# A helical minibinder on a CENP-V/GFA domain

The starting design was a helical minibinder of 76 residues, seated against a CENP-V/GFA domain-containing protein from Pseudomonadota. All structures and binding outcomes described here were predicted by computer, not measured.

Target sequence: MPAPLSGSCLCGAIRYTIGAPVTELRACHCKHCQKSSGAGGSVNAMMPSSAFTITQGTPKRFDVKADSGRSLCRYFCVDCGSPIYSHRATTPETVSVRIGTVDNAGDMKITGNIWTRSARPWATIGPETKQFPGQPDAPPAR

Starting binder: PRRFTLAELMDYFRRQPDGRTMVDYAEARLAEQARTTDPAERRRIRRTALDVLAFHYVKANGLGPDAALLRFIADD

Modelled complex:
Amino acid sequence: MPAPLSGSCLCGAIRYTIGAPVTELRACHCKHCQKSSGAGGSVNAMMPSSAFTITQGTPKRFDVKADSGRSLCRYFCVDCGSPIYSHRATTPETVSVRIGTVDNAGDMKITGNIWTRSARPWATIGPETKQFPGQPDAPPAR
Amino acid sequence: PRRFTLAELMDYFRRQPDGRTMVDYAEARLAEQARTTDPAERRRIRRTALDVLAFHYVKANGLGPDAALLRFIADD
Repeated sequence: MPAPLSGSCLCGAIRYTIGAPVTELRACHCKHCQKSSGAGGSVNAMMPSSAFTITQGTPKRFDVKADSGRSLCRYFCVDCGSPIYSHRATTPETVSVRIGTVDNAGDMKITGNIWTRSARPWATIGPETKQFPGQPDAPPAR
Repeated sequence: PRRFTLAELMDYFRRQPDGRTMVDYAEARLAEQARTTDPAERRRIRRTALDVLAFHYVKANGLGPDAALLRFIADD
């Protein structure tokens, strides 16, 4: 998908733009992403923070220590609850956008699945995707 | 830490079979910069292009998306 892309929360109070191409998405199956989505995980586009701009509204921040021991800063709409983006507390220059909020997905597809060891029984994990039992600091199992 | 210029990153992606998207993106940003007169906006356009290409370079070389846009700094 060519830039620029746009997106919003459910109620429209928060809007953003992405000033970079997005084609490859990452699904996270960790327990925190299960609870934050209510859907068994999250689907994210990773990008430098300079490519991601809030153009309307102000998401609320919620900080949480992940299962890895790392602190995550999560941002969501207080009016409708839509999760928008997150980053690690130590690396705010790389953001994870909850890409289900994008207006037009085009040819975006999940290319990687992380935390597959905690994936729910109903999760669909494409066999052609890169798969990691935990964080993607190591090569995929296949 | 190694530093890369935007030109070096564009050359890297020109040599990749799937690098056309990054090259096209960077060329569009440079054309936008050439049409922009405000110095702060010119710097922002180039900084974003550099960050995007550096991010994809790090990912393509197995370093992970969390590993370090901070290592890829260039000025004009």

From the binder's second helix, Thr21, Met22 and Tyr25 gathered around Pro21 in a target loop. Tyr25 also lay against the target's Ala20 and hydrogen-bonded to the backbone of its Gly19.

From the third helix, Val52 rested on the target's Ala20, and Phe55 covered the target strand formed by Met46, Met47 and Pro48. The binder's Asp51 leaned on that same proline and hydrogen-bonded to the target's Ser50. Salt bridges joined binder Lys59 to target Glu24, and binder Asp66 to target Arg88.

Each step made substitutions in the incumbent, the best design up to that point, and was judged against it.

## The third helix and its flanks

Step 1. With asparagine in place of the binder's Thr48, the predicted association with the target deteriorated sharply. Threonine had only grazed the target's Gly19, Ser50 and Ala51, yet the variant could not be placed on the target with confidence. Asparagine is more polar and lacks threonine's methyl group, which may have suited this spot poorly.

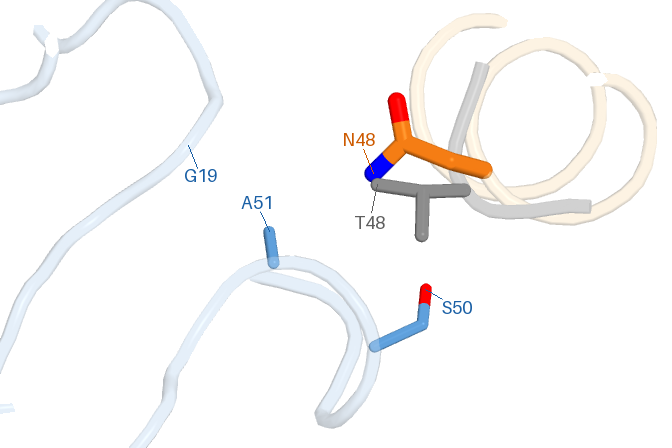
Asparagine (orange) in place of the binder's Thr48 (gray), near the target's Gly19, Ser50 and Ala51 (blue). In every panel, a dashed line is a polar contact in that particular model; the text follows the consensus of the predictions, so the two can differ.

Step 2. The sequence containing lysine in place of His56, tyrosine in place of Asp66 and isoleucine in place of Leu69 was predicted to bind more loosely. Histidine had brushed the target's Pro21, whereas Lys56 formed a salt bridge with the target's Glu24. The binder's Lys59 lost its own bridge to that glutamate, so the pairing had merely changed hands. Tyr66 gave up the bridge to the target's Arg88 and rested on its Thr91, while neither side chain at position 69 made lasting contact.

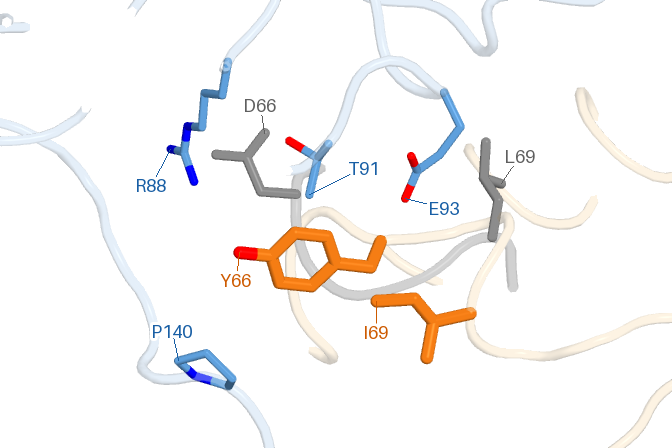
Tyrosine in place of Asp66 and isoleucine in place of Leu69, with the old binder overlaid on the new pose near the target's Arg88, Thr91 and Glu93.

Step 3. Tryptophan in place of Tyr25, valine in place of Thr48 and methionine in place of Phe55 made for a worse binder in the model. Trp25 still covered the target's Ala20 and Pro21 but, lacking tyrosine's hydroxyl, lost the hydrogen bond to its Gly19. Val48 settled against the target's Ser50, Met55 kept the strand contacts and reached the target's Thr94, and the binder's Val52 picked up the target's Pro48. The added packing may not have repaid the loss of the bond and the phenyl ring, though the substitutions could not be judged separately.

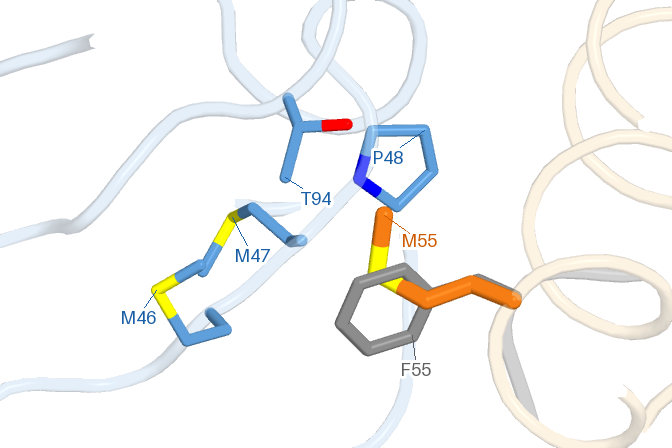
Methionine in place of Phe55, beside the target's Met46, Met47, Pro48 and Thr94.

## Around the target's Ala20 and Pro21

Step 4. With leucine in place of Met22, glutamine in place of Asp66 and methionine in place of Leu70, the modelled association weakened. The binder shifted, and Leu22 only skimmed the target's Pro21, on which methionine had rested. Neutral Gln66 lost the salt bridge to the target's Arg88, and position 70 had no lasting contact before or after. Either loss could have contributed.

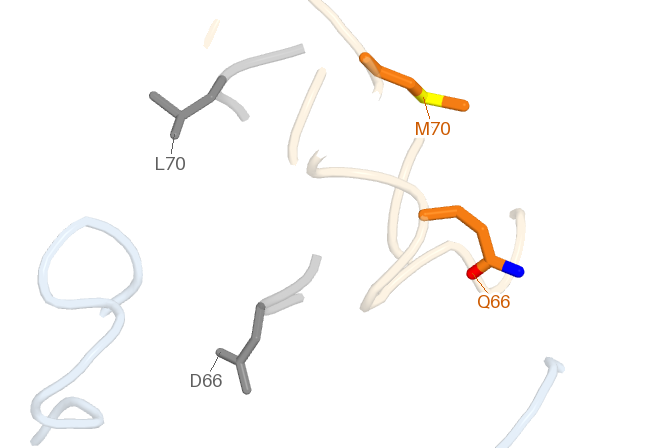
Glutamine in place of Asp66 and methionine in place of Leu70, with the old binder overlaid on the new pose and no target residue near enough to draw.

Step 5. The sequence containing tryptophan in place of Met22 was predicted to bind more tightly, and it became the incumbent. The pose shifted, and the indole kept methionine's contact with the target's Pro21 while extending to its Thr23. Aromatic faces stack well on proline rings, and the broader side chain probably covered more of this loop.

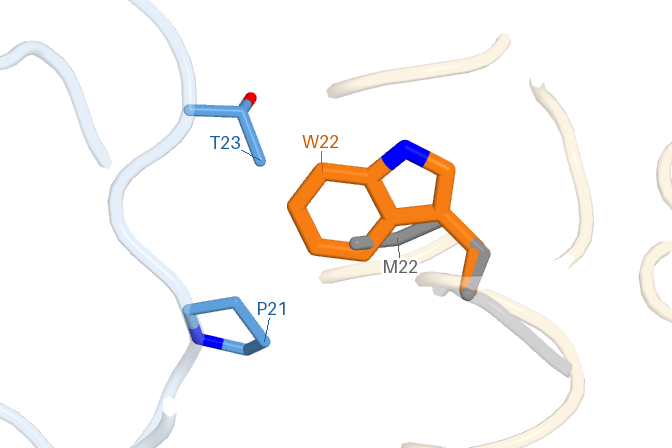
Tryptophan in place of Met22, beside the target's Pro21 and Thr23.

Step 6. Isoleucine in place of Val52 made for a far worse binder in the prediction. Valine had rested on the target's Ala20, and isoleucine also reached its Pro48 and Ala51. The contacts alone did not explain the drop. Possibly the space already fitted valine, and one more carbon crowded it.

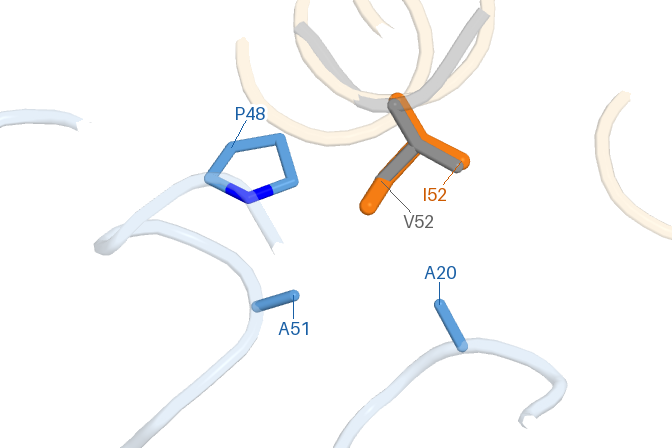
Isoleucine in place of Val52, among the target's Ala20, Pro48 and Ala51.

## Along the target's strand and its surroundings

Step 7. With glutamate in place of Asp51, valine in place of Phe55 and valine in place of Leu63, the computed association fell steeply. No reliable pose emerged. Leu63 had only brushed the target's Pro139, but Asp51 had bonded to the target's Ser50 and Phe55 had covered the strand. Lengthening the acid and shrinking the hydrophobic side chain were both plausible causes.

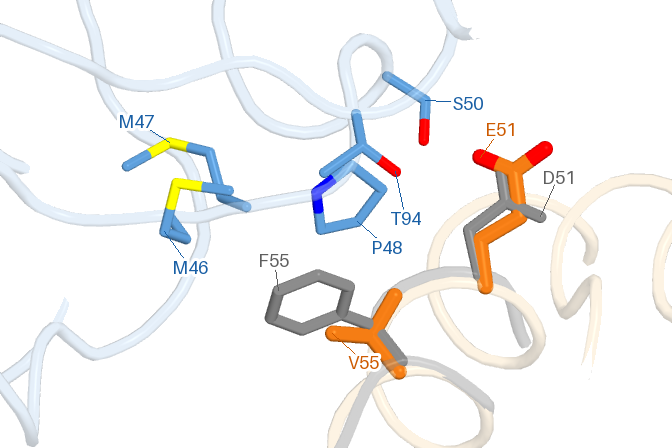
Glutamate in place of Asp51 and valine in place of Phe55, overlaid on the earlier pose near the target's Met46, Met47, Pro48 and Ser50.

Step 8. The sequence containing glycine in place of Phe55 was expected to bind far more loosely. The model found no convincing placement once the ring over the target's Met46, Met47 and Pro48 was gone. Glycine offers no side chain for packing and also tends to destabilize helices, so either effect might have been responsible.

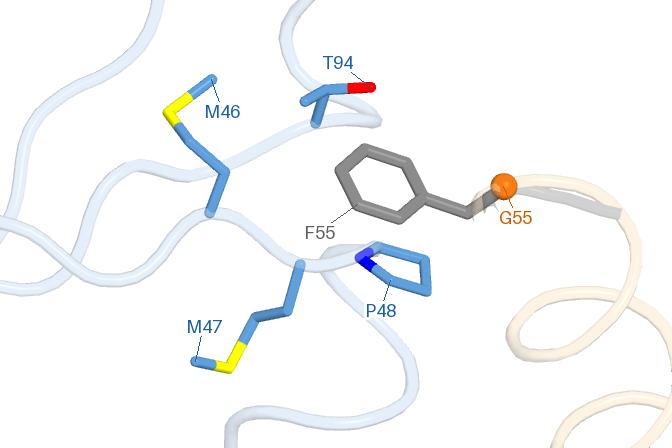
Glycine in place of Phe55, overlaid on the earlier pose near the target's Met46, Met47, Pro48 and Thr94.

Step 9. Arginine in place of Tyr25, serine in place of Thr48 and leucine in place of Val52 made for a much poorer predicted binder. Its position on the target was uncertain. Arginine put a charge where tyrosine had covered the target's Ala20 and Pro21 and bonded to its Gly19. Serine removed a methyl group from a residue now resting on the target's Ser50, and leucine added bulk beside Ala20. Any of these could have hurt.

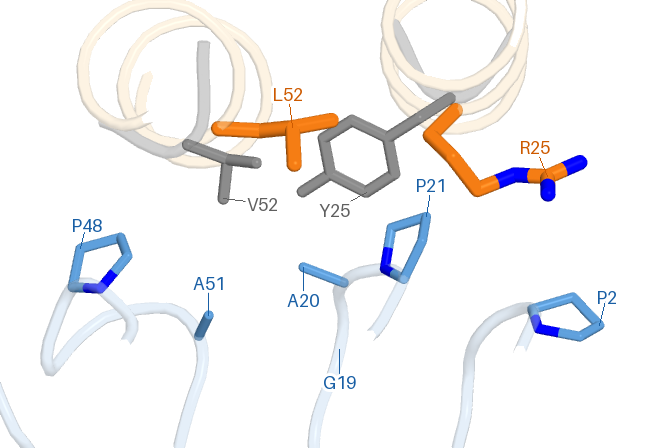
Arginine in place of Tyr25 and leucine in place of Val52, overlaid on the earlier pose near the target's Gly19, Ala20, Pro21 and Pro48.

Step 10. With isoleucine in place of Phe55, the association appeared weaker in the model. Isoleucine touched the same strand residues, but the binder moved. Its Tyr25 and Asp51 lost their hydrogen bonds, and its Thr48 bonded to the target's Ser50 instead. The binder's Lys59 traded its salt bridge with the target's Glu24 for a bond to that residue's backbone, while the binder's Asp18 came near the same negative charge. The flat ring had apparently helped set the binder's position for these polar contacts.

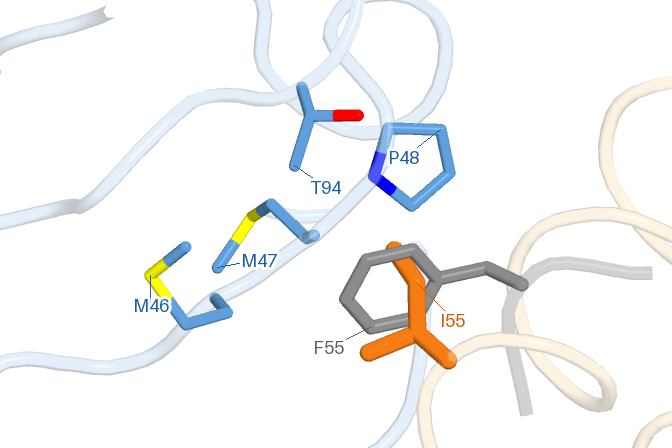
Isoleucine in place of Phe55, beside the target's Met46, Met47, Pro48 and Thr94.

Step 11. The sequence containing serine in place of Asp51, methionine in place of Phe55 and serine in place of Gly64 was computed to bind less tightly. Ser51 stayed on the target's Pro48 but lost the bond to its Ser50, which the binder's Thr48 took up. Met55 left the target's Met46 and reached its Thr94, and position 64 lost a faint contact with the target's Pro139. As the pose shifted, the binder again lost its Tyr25 hydrogen bond and Lys59 salt bridge, which probably contributed.

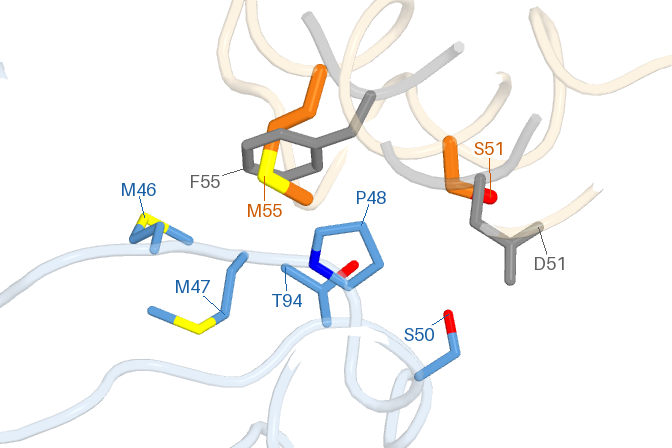
Serine in place of Asp51 and methionine in place of Phe55, near the target's Met46, Met47, Pro48, Ser50 and Thr94.

Step 12. Alanine in place of Phe55 made for a far worse binder in the calculation, with no dependable pose. Alanine favors helices, so glycine's earlier result was unlikely to reflect helix stability alone. The simpler inference was that the target's strand needed a large side chain to cover it.

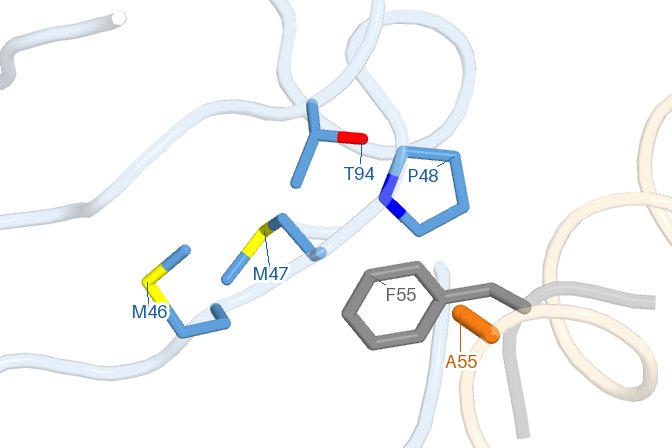
Alanine in place of Phe55, overlaid on the earlier pose near the target's Met46, Met47, Pro48 and Thr94.

Step 13. With tryptophan in place of Asp51, the predicted association deteriorated greatly. The binder could no longer be positioned reliably. Aspartate had fitted against the target's Pro48 while bonding to its Ser50. The indole removed that carboxylate and was probably too bulky for the space.

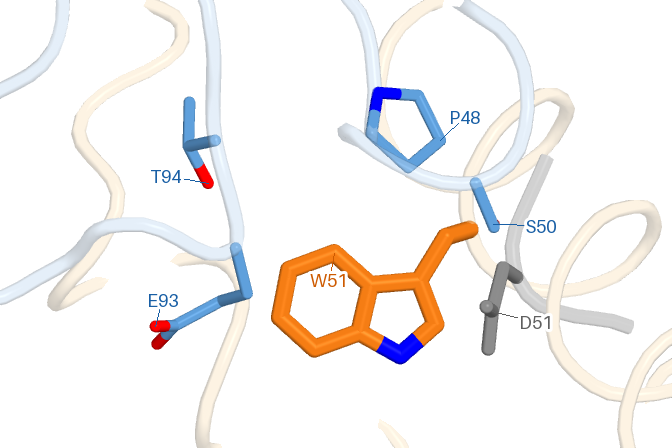
Tryptophan in place of Asp51, overlaid on the earlier pose near the target's Pro48, Ser50, Glu93 and Thr94.

Step 14. The sequence containing arginine in place of Lys59 was predicted to bind about as tightly, and the incumbent stayed. Arginine preserved the salt bridge with the target's Glu24 but also approached the target's Arg26. Repulsion between the arginines may have cancelled any benefit.

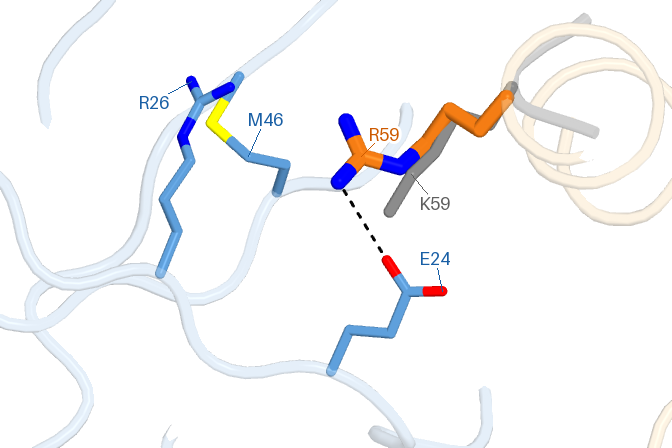
Arginine in place of Lys59, near the target's Glu24, Arg26 and Met46.

## The fourth helix and the rim of the site

Step 15. Tyrosine in place of Leu69 made for a better predicted binder and was carried forward. Leucine had made no lasting contact, whereas tyrosine lay against the target's Pro48 and hydrogen-bonded to the backbone of its Glu93. The binder's Leu70 also came to rest on that glutamate. A long ring with a polar tip seemed to supply the reach that leucine lacked.

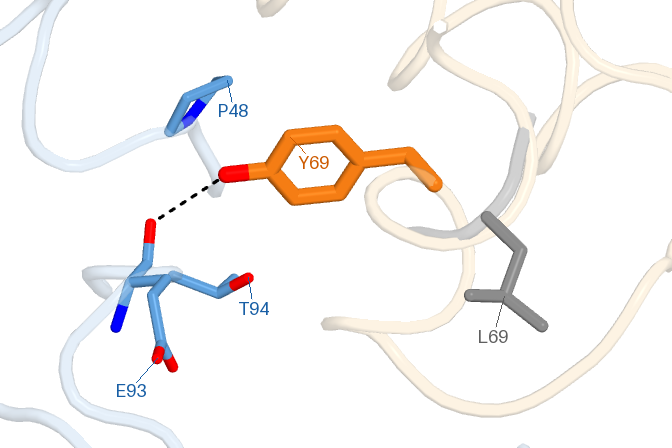
Tyrosine in place of Leu69, with the old binder overlaid on the new pose near the target's Pro48, Glu93 and Thr94.

Step 16. With isoleucine in place of Thr21, methionine in place of Thr48 and glycine in place of Ala67, the modelled association improved, and all three were kept. Ile21 stayed on the target's Pro21 with a more hydrophobic side chain. Met48 retained threonine's contacts with the target's Ser50 and Ala51 and extended to its Gly19. Gly67 lost alanine's contact with the target's Thr91 and only grazed its Glu93 and Thr94. The binder's Tyr25 and Tyr69 gained packing against the target's Gly19 and Glu93, respectively. Closer nonpolar contact plausibly helped, but no single substitution could be credited.

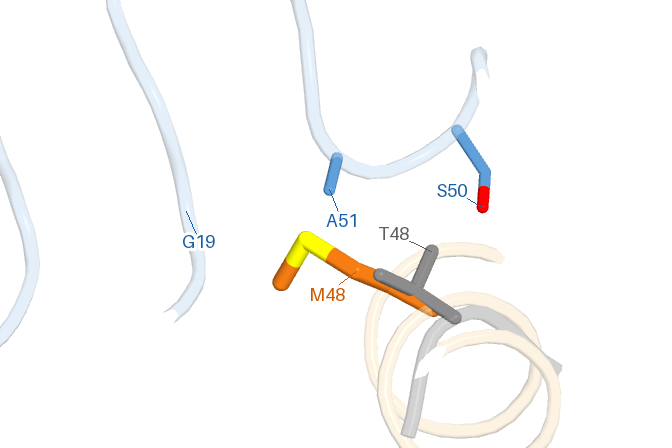
Methionine in place of Thr48, beside the target's Gly19, Ser50 and Ala51.

## What the target favors

That last incumbent was the best design overall, with a confidently modelled interface and far better predicted binding than the start. It carried Ile21, Trp22, Met48, Gly67 and Tyr69. Its Asp66 now rested on the target's Thr94 and bonded to it through the backbone, and the original bridge to the target's Arg88 was gone.

Final binder: PRRFTLAELMDYFRRQPDGRIWVDYAEARLAEQARTTDPAERRRIRRMALDVLAFHYVKANGLGPDGAYLRFIADD

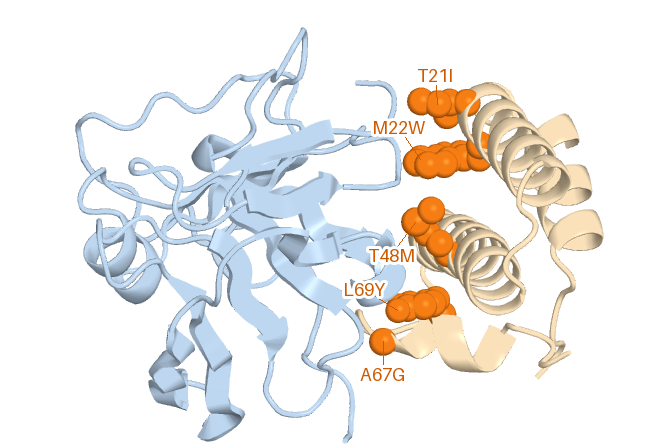
The final complex, with the target in pale blue, the binder in pale orange and the side chains that differ from the start as orange spheres.

The predictions favored aromatic side chains over the target's prolines. Binder position 55 did best with phenylalanine across the target's Met46, Met47 and Pro48. Tryptophan at 22 suited the target's Pro21 and Thr23. Tyrosines at 25 and 69 each paired packing on a proline with a hydrogen bond to the target's backbone, although replacements for Tyr25 were tested only in combination.

Between these rings, the predictions favored compact residues on the binder: valine at 52 and aspartate at 51, the latter bonded to the target's Ser50. Lysine or arginine at 59 served about equally well opposite the target's Glu24. Isoleucine at 21, methionine at 48 and glycine at 67 were supported only as a group.

The binder changes to avoid, by these predictions, were small or branched aliphatic residues at 55, extra bulk at 51 or 52, and asparagine at 48.